The starting design is a 64-residue helical minibinder, and modelling cannot settle on how it sits against its target, a DUF4240 domain-containing protein from Pseudomonadota. Every structure and binding effect here is computed and would have to be checked at the bench.

Target sequence (possibly one domain of the protein): MLEKAISKRDAVTIATMLEAGLLYYKHYMCWVDERIMLEDEPDLWVLELAATKHTQTAITHLNSYAYSEPFEHFNLEACNDEFVASQWLRYKRNEISWATFLRECGEYTDGNYAREDCSYFYYMLNDIEDTDFSEKLEKTQCDEVKTRFDDVIQSIASKYNEFLPYLDKYRESYGA

Starting binder: MYALRNQFRDEVIDSIDDDDDDDDIEDAFEALLRGIGDEELRKQLKRYGSAVLSVVFQQRRQQQ

Structure prediction before any mutation:
């Protein structure tokens, strides 16, 4: 179900979800198609997304919109939290290992402040490597991260769920 | 309608060659439209595809 116009802040969220690999073209293609069909004058970035399956190109278009005039002020920590939440959801979906989650979040937050910096993730990675990837420690670390990032995880999960019907529509249109 | 928009992307957008000009791309689009018997679906795809192609053409000109 389409909502009102997408804010620049929401565009940053979607771009971050794409950067993290939680979303890709099968999630957004039918979503932008519906906007194009229902609106008399679709925004430029919407038309640009409809023309690309390439994730980095889609991110560029969303960022061009999000950071265009009139300029908006974004809380960078909150934006960077959304990358961590997106990767956590990929872990829960069995798309990446816990070690990959920790490494990628550490790399991302090295210079991009989230509510935790890169050492938070790298210390956890060192600890679990020292245990030869103990399943018990992995669960403990996963529960701690969930507690620390719970609100942003829930927010991103809700946004991701908005795209799931469009992923279903995409798959149905290809006879799946 | 989603199937037709997917066909547009597969046969027109994704088939664009670096050597194609705007007329070549328009010809591919018109060929797709001629294959649609349902007049209402053809009108809807024409509106959609024309909007998307206008952006594609603008982007190709900026890259040249």
């Amino acid at each position: 179900m389409l909502e009102k116009a997408i804010s620049k802040r929401d565009a940053v969220t979607i771009a971050t979800m794409l950067e993290a690999g939680l979303l890709y073209y099968k999630h957004y293609m039918c979503w932008v198609d519906e906007r194009i069909m229902l609106e008399d004058e679709p925004d430029l970035w919407v038309l640009e997304l409809a023309a690309t399956k390439h994730t980095q190109t889609a991110i560029t278009h969303l960022n061009s919109y999000a950071y265009s005039e009139p300029f908006e002020h974004f809380n960078l920590e909150a934006c960077n939290d959304e990358f961590v939440a997106s990767q956590w959801l990929r872990y829960k979906r069995n798309e990446i290992s816990w070690a990959t989650f920790l490494r990628e979040c550490g790399e991302y937050t090295d210079g991009n402040y989230a509510r935790e910096d890169c050492s938070y993730f790298y210390y956890m990675l060192n600890d679990i490597e020292d245990t030869d990837f103990s399943e018990k420690l992995e669960k403990t670390q996963c529960d701690e991260v969930k507690t620390r990032f719970d609100d942003v995880i829930q927010s991103i999960a809700s946004k991701y769920n908005e795209f799931l019907p469009y992923l279903d529509k995409y798959r149905e249109s290809y006879g799946a | 309608m989603y199937a037709l928009r997917n066909q547009f992307r597969d046969e027109v957008i994704d088939s664009i060659d670096d050597d194609d000009d705007d007329d070549d791309i328009e010809d591919a689009f018109e060929a797709l439209l001629r294959g649609i018997g349902d007049e209402e679906l053809r009108k809807q795809l024409k509106r959609y595809g024309s909007a998307v192609l206008s952006v594609v053409f603008q982007q190709r000109r900026q890259q040249q």

Model output for Asn6Leu+Arg9Asn: impaired binding compared with the starting design. Both edits are in the binder's first helix, where a polar amide becomes hydrophobic and a long, positive side chain becomes short and neutral. Neither design docks convincingly, so no particular contact can be blamed.

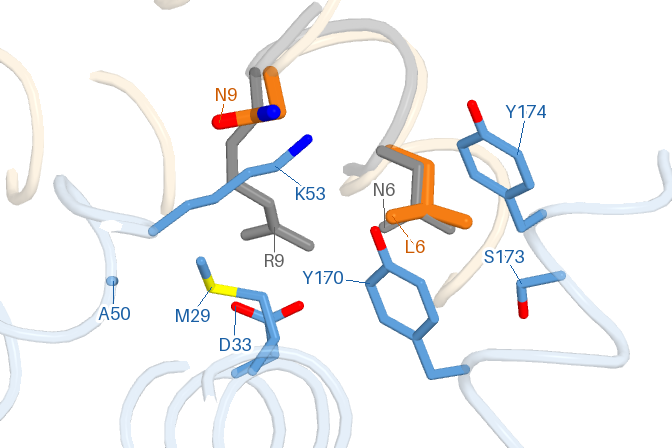
Asn6Leu+Arg9Asn near target Asp33, Lys53 and Tyr174, with old side chains in gray, new ones in orange and target residues in blue. In every panel, a dashed line is a polar contact in that particular model; the text follows the consensus of the predictions, so the two can differ.

In simulations of the complex, Arg9Ala+Val55Gly is predicted to bind less favorably than the starting design. It strips a charge from helix 1 and a hydrophobic side chain from helix 3. Glycine also tends to loosen a helix, which may contribute, but the binder's placement remains uncertain.

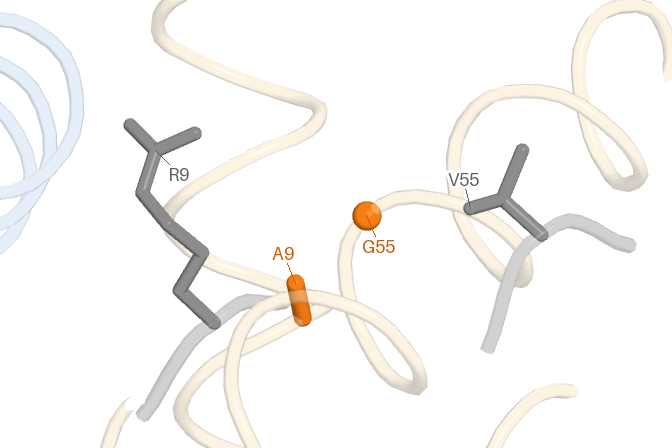
Arg9Ala+Val55Gly, with the old binder overlaid on the new pose and no target residue close enough to draw.

As for Tyr2Met+Arg9Ser, the prediction is looser binding. Helix 1 gives up an aromatic ring and its hydroxyl along with the arginine. Three different replacements for binder Arg9 have now fared worse, hinting that it is useful, though each comes with a second edit and none gives a reliable pose.

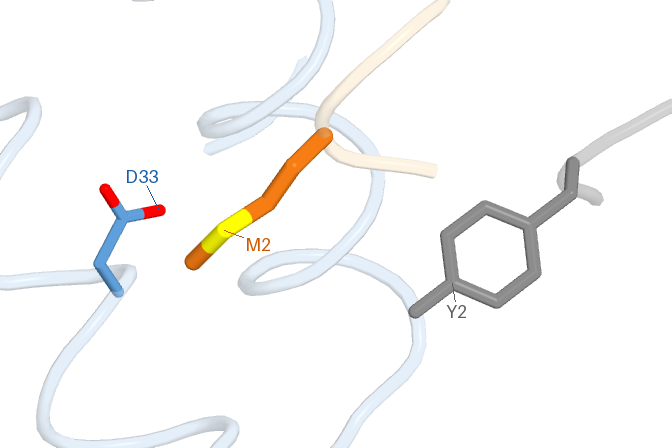
Tyr2Met near target Asp33, with the old binder overlaid on the new pose.

Binding-wise, Asn6Asp+Gln44Ala is predicted to be impaired. The helix 1 edit keeps roughly the same shape while adding a negative charge to an already acidic binder, and the helix 3 edit removes an amide. There is no dependable interface to show which matters.

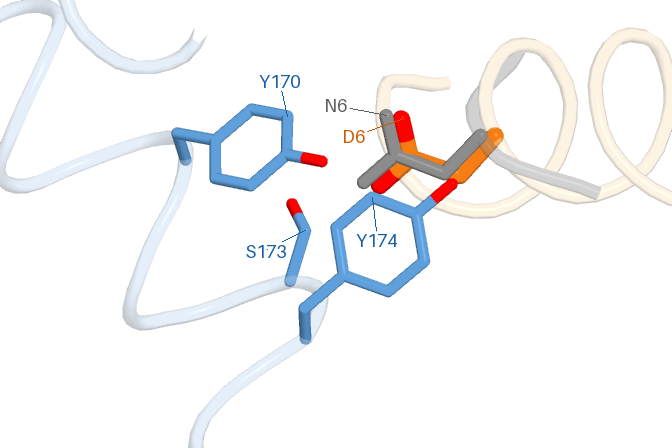
Asn6Asp beside target Tyr170, Ser173 and Tyr174.

Should the binder carry Arg9Tyr+Asp10Trp, its affinity is expected to fall. Two neighboring charges on helix 1 become large aromatics. Such rings can bury a lot of surface when a pocket suits them, but here they produce no well-defined docking.

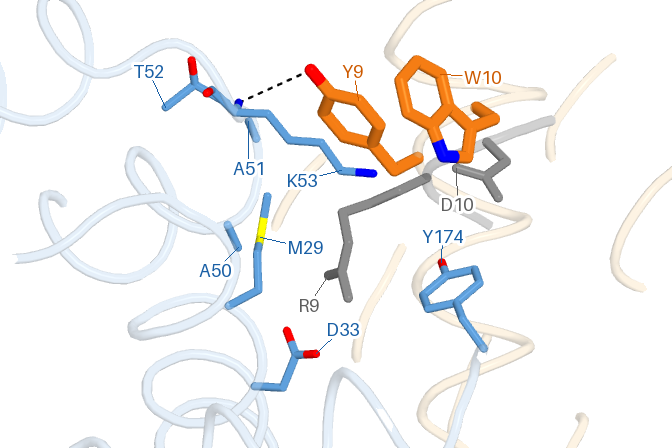
Arg9Tyr+Asp10Trp among target residues including Met29, Asp33, Lys53 and Tyr174.

The model's output for Gln44Arg+Val56Asn is weaker predicted binding. Both edits make helix 3 more polar, one by adding a positive charge and the other by replacing a hydrophobic group with an amide. With the pose unresolved, the cause is unclear.

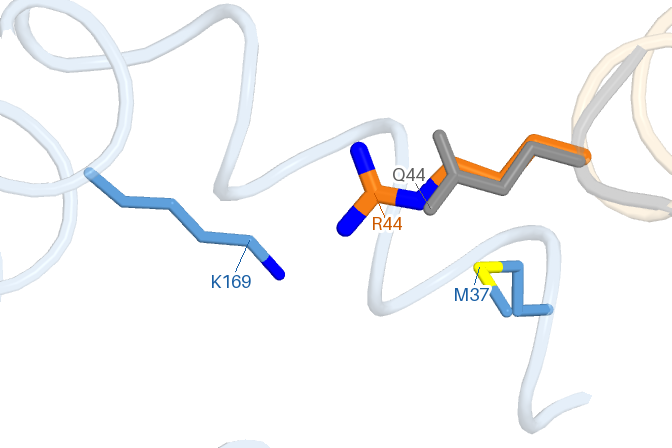
Gln44Arg near target Met37 and Lys169, with the old binder overlaid on the new pose.

In simulation, Gln44Phe+Val52Ile is computed to bind about as favorably as the starting design. Helix 3 gains an aromatic ring and a slightly larger branched side chain. The extra hydrophobic bulk seems tolerated, but the binder still finds no definite seat, and the edits are not kept.

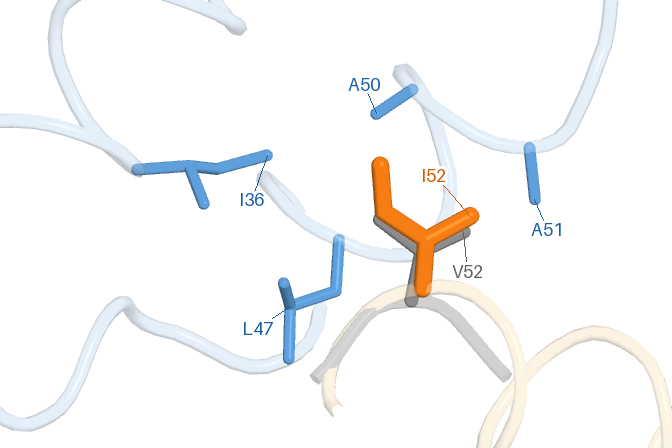
Val52Ile near target Ile36, Leu47, Ala50 and Ala51.

With Asp10Ser+Val55Ile, the binder is predicted to hold the target more loosely. Helix 1 loses a carboxylate and helix 3 gains a single carbon. Losing the charge is the bigger chemical change, although without trustworthy contacts the two effects cannot be separated.

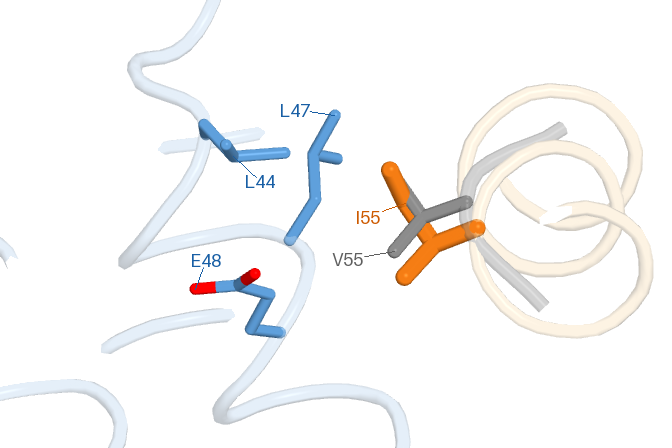
Val55Ile near target Leu44, Leu47 and Glu48.

Computed binding for Arg5Lys+Asp10Arg is impaired. On helix 1, position 5 stays long and positive while position 10 reverses its charge. Every mutant lacking binder Asp10 has done worse so far, which is suggestive, but this one also has a second edit and an uncertain pose.

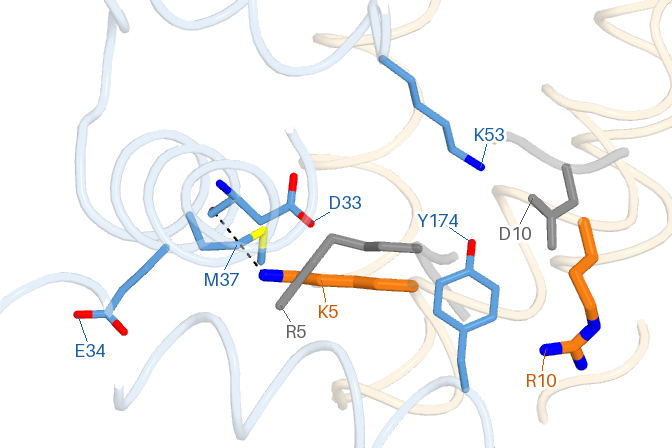
Arg5Lys+Asp10Arg with target Asp33, Glu34, Met37, Lys53 and Tyr174.

Should the binder take on Tyr48Met+Ala51Gly, its predicted affinity holds about steady. Helix 3 loses an aromatic ring and a methyl group, and the edits are not carried forward. A tie between two designs that both lack a clear pose says little about what these positions could do in a docked binder.

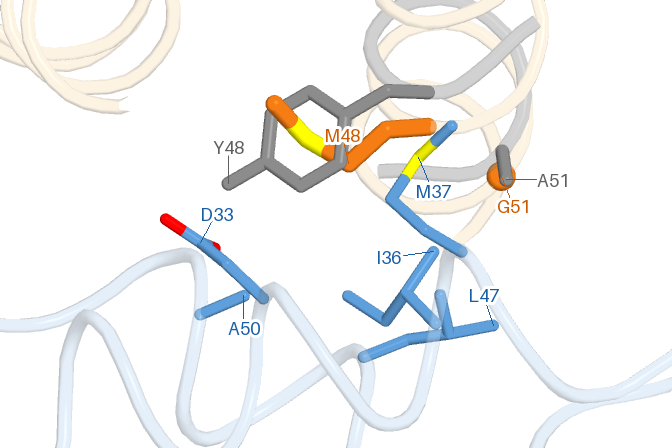
Tyr48Met+Ala51Gly near target Asp33, Ile36, Met37, Leu47 and Ala50.

For Asn6Glu+Gln44Leu, the model predicts impaired binding. Helix 1 again acquires an acid at position 6, while position 44 on helix 3 turns hydrophobic. Binder Asn6 has now been replaced by leucine, aspartate and glutamate without benefit, though no reliable contacts explain why. The starting design remains the best design so far.

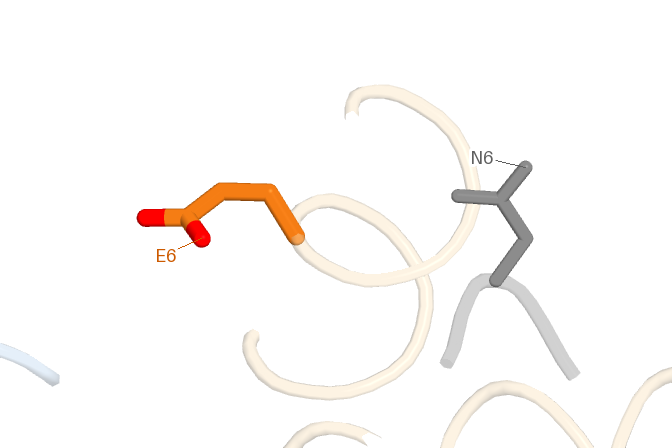
Asn6Glu, with the old binder overlaid on the new pose and no target residue within drawing range.

In simulations of the complex, Arg5Ser+Ser15Asn is predicted to bind far more favorably than the starting design. Both edits are on helix 1, and the binder now settles into a defined pose. Its Ser5 hydrogen-bonds to target Asp33, while its Asn15 makes no lasting contact with the target. One helical turn beyond Ser5, binder Arg9 forms a salt bridge with the same Asp33, rests against target Met29 and hydrogen-bonds to the backbone of target Ala50.

It may seem odd that removing an arginine helps next to an aspartate. My reading is that space is tight here: serine can offer a hydrogen bond while letting the helix lie close, whereas arginine or lysine may be too long. That is an inference, since Asn15 arrives at the same time and could help indirectly. This mutant becomes the best design so far, and both edits are carried forward.

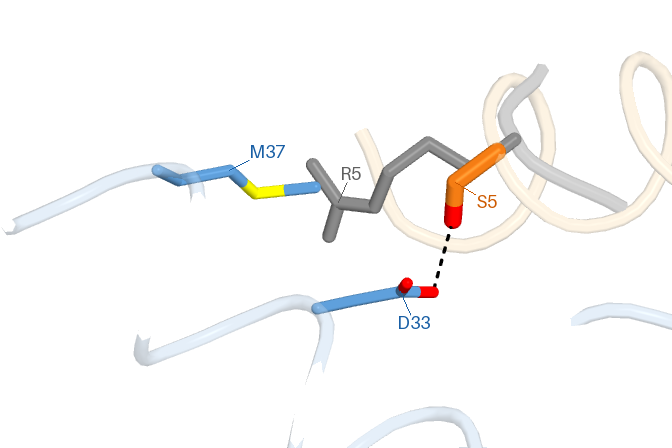
Arg5Ser beside target Asp33 and Met37.

Turning to Ser5Ile+Arg9Lys, the prediction is much looser binding than the best design so far. Binder Ile5 lies against target Asp33 and Met37 but cannot make serine's hydrogen bond. Binder Lys9 preserves the arginine's contacts, including the salt bridge to Asp33. Elsewhere, binder Tyr2 loses touch with target Asp33, and binder Asn6 with target Tyr170.

Isoleucine is the likelier culprit, since a branched hydrocarbon is a poor partner for a carboxylate and may nudge the helix away. Lysine could still contribute, because it offers fewer hydrogen-bond donors than arginine. Neither edit is kept.

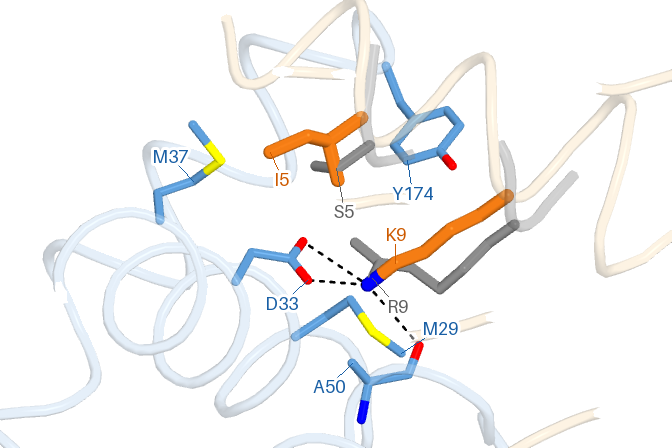
Ser5Ile+Arg9Lys with target Met29, Asp33, Met37, Ala50 and Tyr174.

Binding-wise, Ala31Val+Ala51Leu is predicted to be improved over the best design so far. Position 31, on helix 2, has no persistent target contact with either side chain. On helix 3, binder Ala51 only grazes target Leu47, whereas Leu51 nestles against both Leu47 and Pro42. Binder Val52 also gains contact with the target's own Ala51, while binder Arg47 gives up a hydrogen bond to the backbone of target Met37.

The leucine plausibly fills a hydrophobic patch that alanine is too short to cover, outweighing the lost hydrogen bond. An effect of Val31 on the binder's fold cannot be excluded. Both edits are carried forward in the new best design so far.

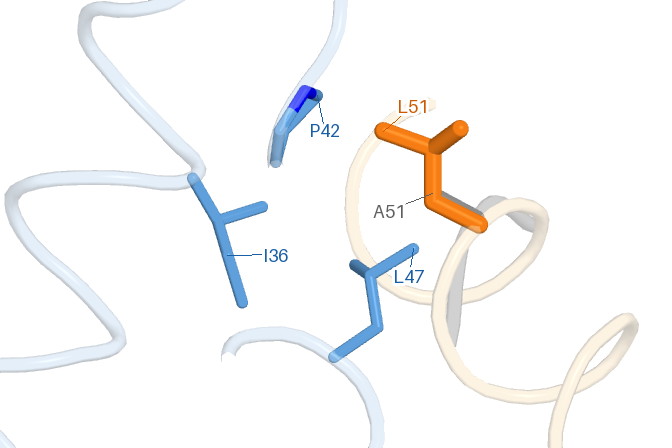
Ala51Leu beside target Ile36, Pro42 and Leu47.

Should this binder carry Tyr2Leu+Ile13Val, its affinity is expected to fall sharply. Before the edits, binder Tyr2 at the start of helix 1 touches target Cys30, Asp33, Glu34, Met37 and Lys169, and hydrogen-bonds to Glu34. Binder Ile13, farther along the helix, merely brushes target Ala51. Afterward, the model can no longer place the binder reliably. Losing the tyrosine looks like the main cost, though shortening Ile13 might also disturb the binder's packing.

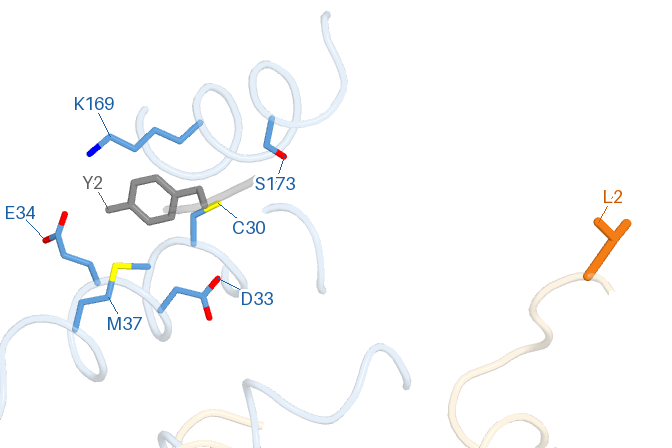
Tyr2Leu overlaid on the earlier design's pose, with target residues including Cys30, Glu34, Met37 and Lys169.

Model output for Tyr2Leu+Phe29Leu: greatly impaired binding against the best design so far. This time a pose survives, and of the tyrosine's partners, binder Leu2 keeps only target Met37. The hydrogen bond to Glu34 is gone, and a new contact between binder Ala3 and target Ser173 evidently does not compensate. Position 29, on helix 2, makes no regular target contact either way. Leucine seems able to serve the hydrophobic part of this site while lacking the reach and the hydroxyl for its charged residues.

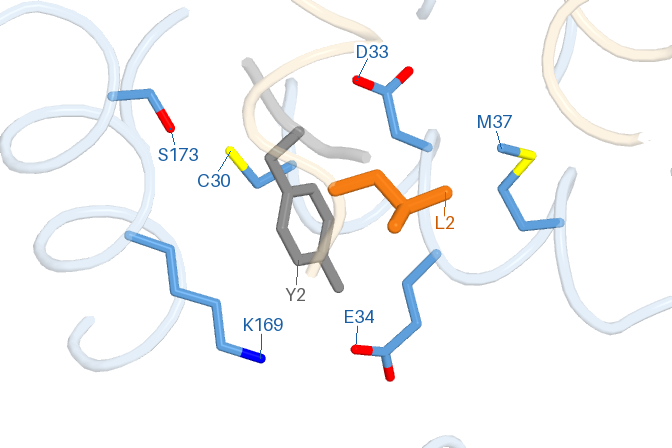
Tyr2Leu with target Cys30, Asp33, Glu34, Met37, Lys169 and Ser173.

In simulation, Lys43Arg+Lys46Arg is computed to bind about as favorably as the best design so far. Both helix 3 positions keep their positive charge, and neither engages the target consistently before or after. Arginine's extra hydrogen-bonding capacity presumably has nothing to act on, and the lysines stay.

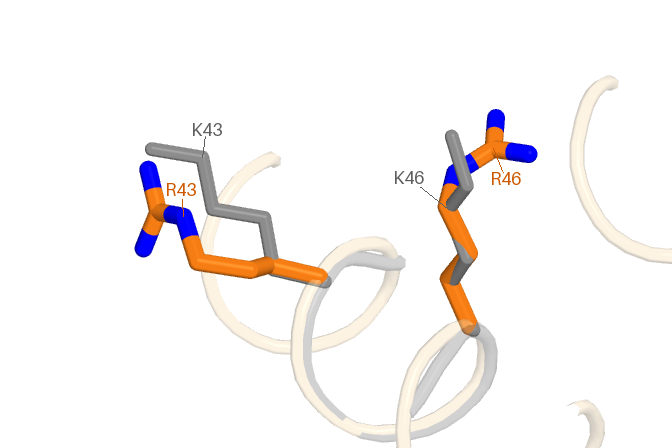
Lys43Arg+Lys46Arg, with no target residue near enough to draw.

With Tyr2Leu+Gln44Ala, the binder is predicted to grip the target far more loosely than the best design so far. The tyrosine's contacts again disappear along with any dependable pose, while binder Gln44 on helix 3 has no stable target contact to lose. Tyr2Leu is never tested alone, but large losses alongside three different edits point strongly to the tyrosine.

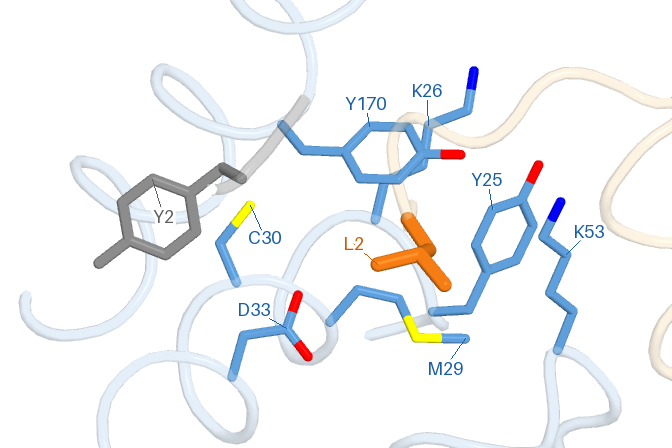
Tyr2Leu overlaid on the earlier design's pose, with target residues including Met29, Cys30, Asp33 and Tyr170.

The best design overall is the starting binder with Arg5Ser+Ser15Asn+Ala31Val+Ala51Leu. It is predicted to bind far better than the start, through a confidently modelled interface made mainly by helices 1 and 3.

Final binder: MYALSNQFRDEVIDNIDDDDDDDDIEDAFEVLLRGIGDEELRKQLKRYGSLVLSVVFQQRRQQQ

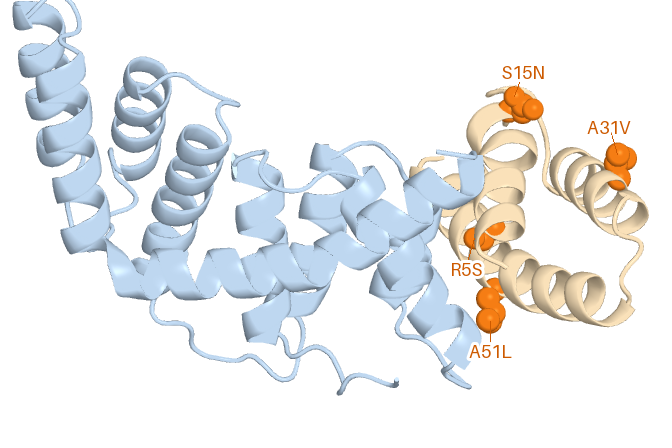
The whole final complex, with the target in pale blue, the binder in pale orange and side chains that differ from the start as orange spheres.

On helix 1, the predictions favor a polar face organized around target Asp33. Binder position 2 wants a tyrosine, whose ring spreads over the site around target Cys30 and Met37 and whose hydroxyl can pair with Glu34. Position 5 favors a small hydrogen-bond donor such as serine, and position 9 a long positive side chain, with arginine the best supported. Binder Asn6 hydrogen-bonds to target Ser173 and lies against Tyr170 and Tyr174. Binder Asp10 and Asp14 form salt bridges with target Lys53, and Asp10 also hydrogen-bonds to Tyr174. In hindsight, those roles may explain the poorer early mutants at positions 6, 9 and 10.

On helix 3, the predictions favor hydrophobic packing bordered by hydrogen bonds. Binder Leu51 covers target Pro42 and Leu47, Val52 meets target Ala51, and Val55 sits against target Leu44, Leu47 and Glu48. Around them, binder Arg47 bonds to the backbone of target Ile36, Glu39 and Asp40, Tyr48 to target Asp33, and Gln59 to target His61. Of these helix 3 positions, only 51 is varied in a docked design, so the other preferences rest mostly on modelled contacts.

Bearing in mind that all the edits come in pairs, the predictions argue against leucine at binder position 2, bulk at 5, acids or leucine at 6, and losing the charge at 9 or 10. They favor keeping that polar face matched to the target while giving position 51 a hydrophobic side chain long enough to reach target Pro42 and Leu47.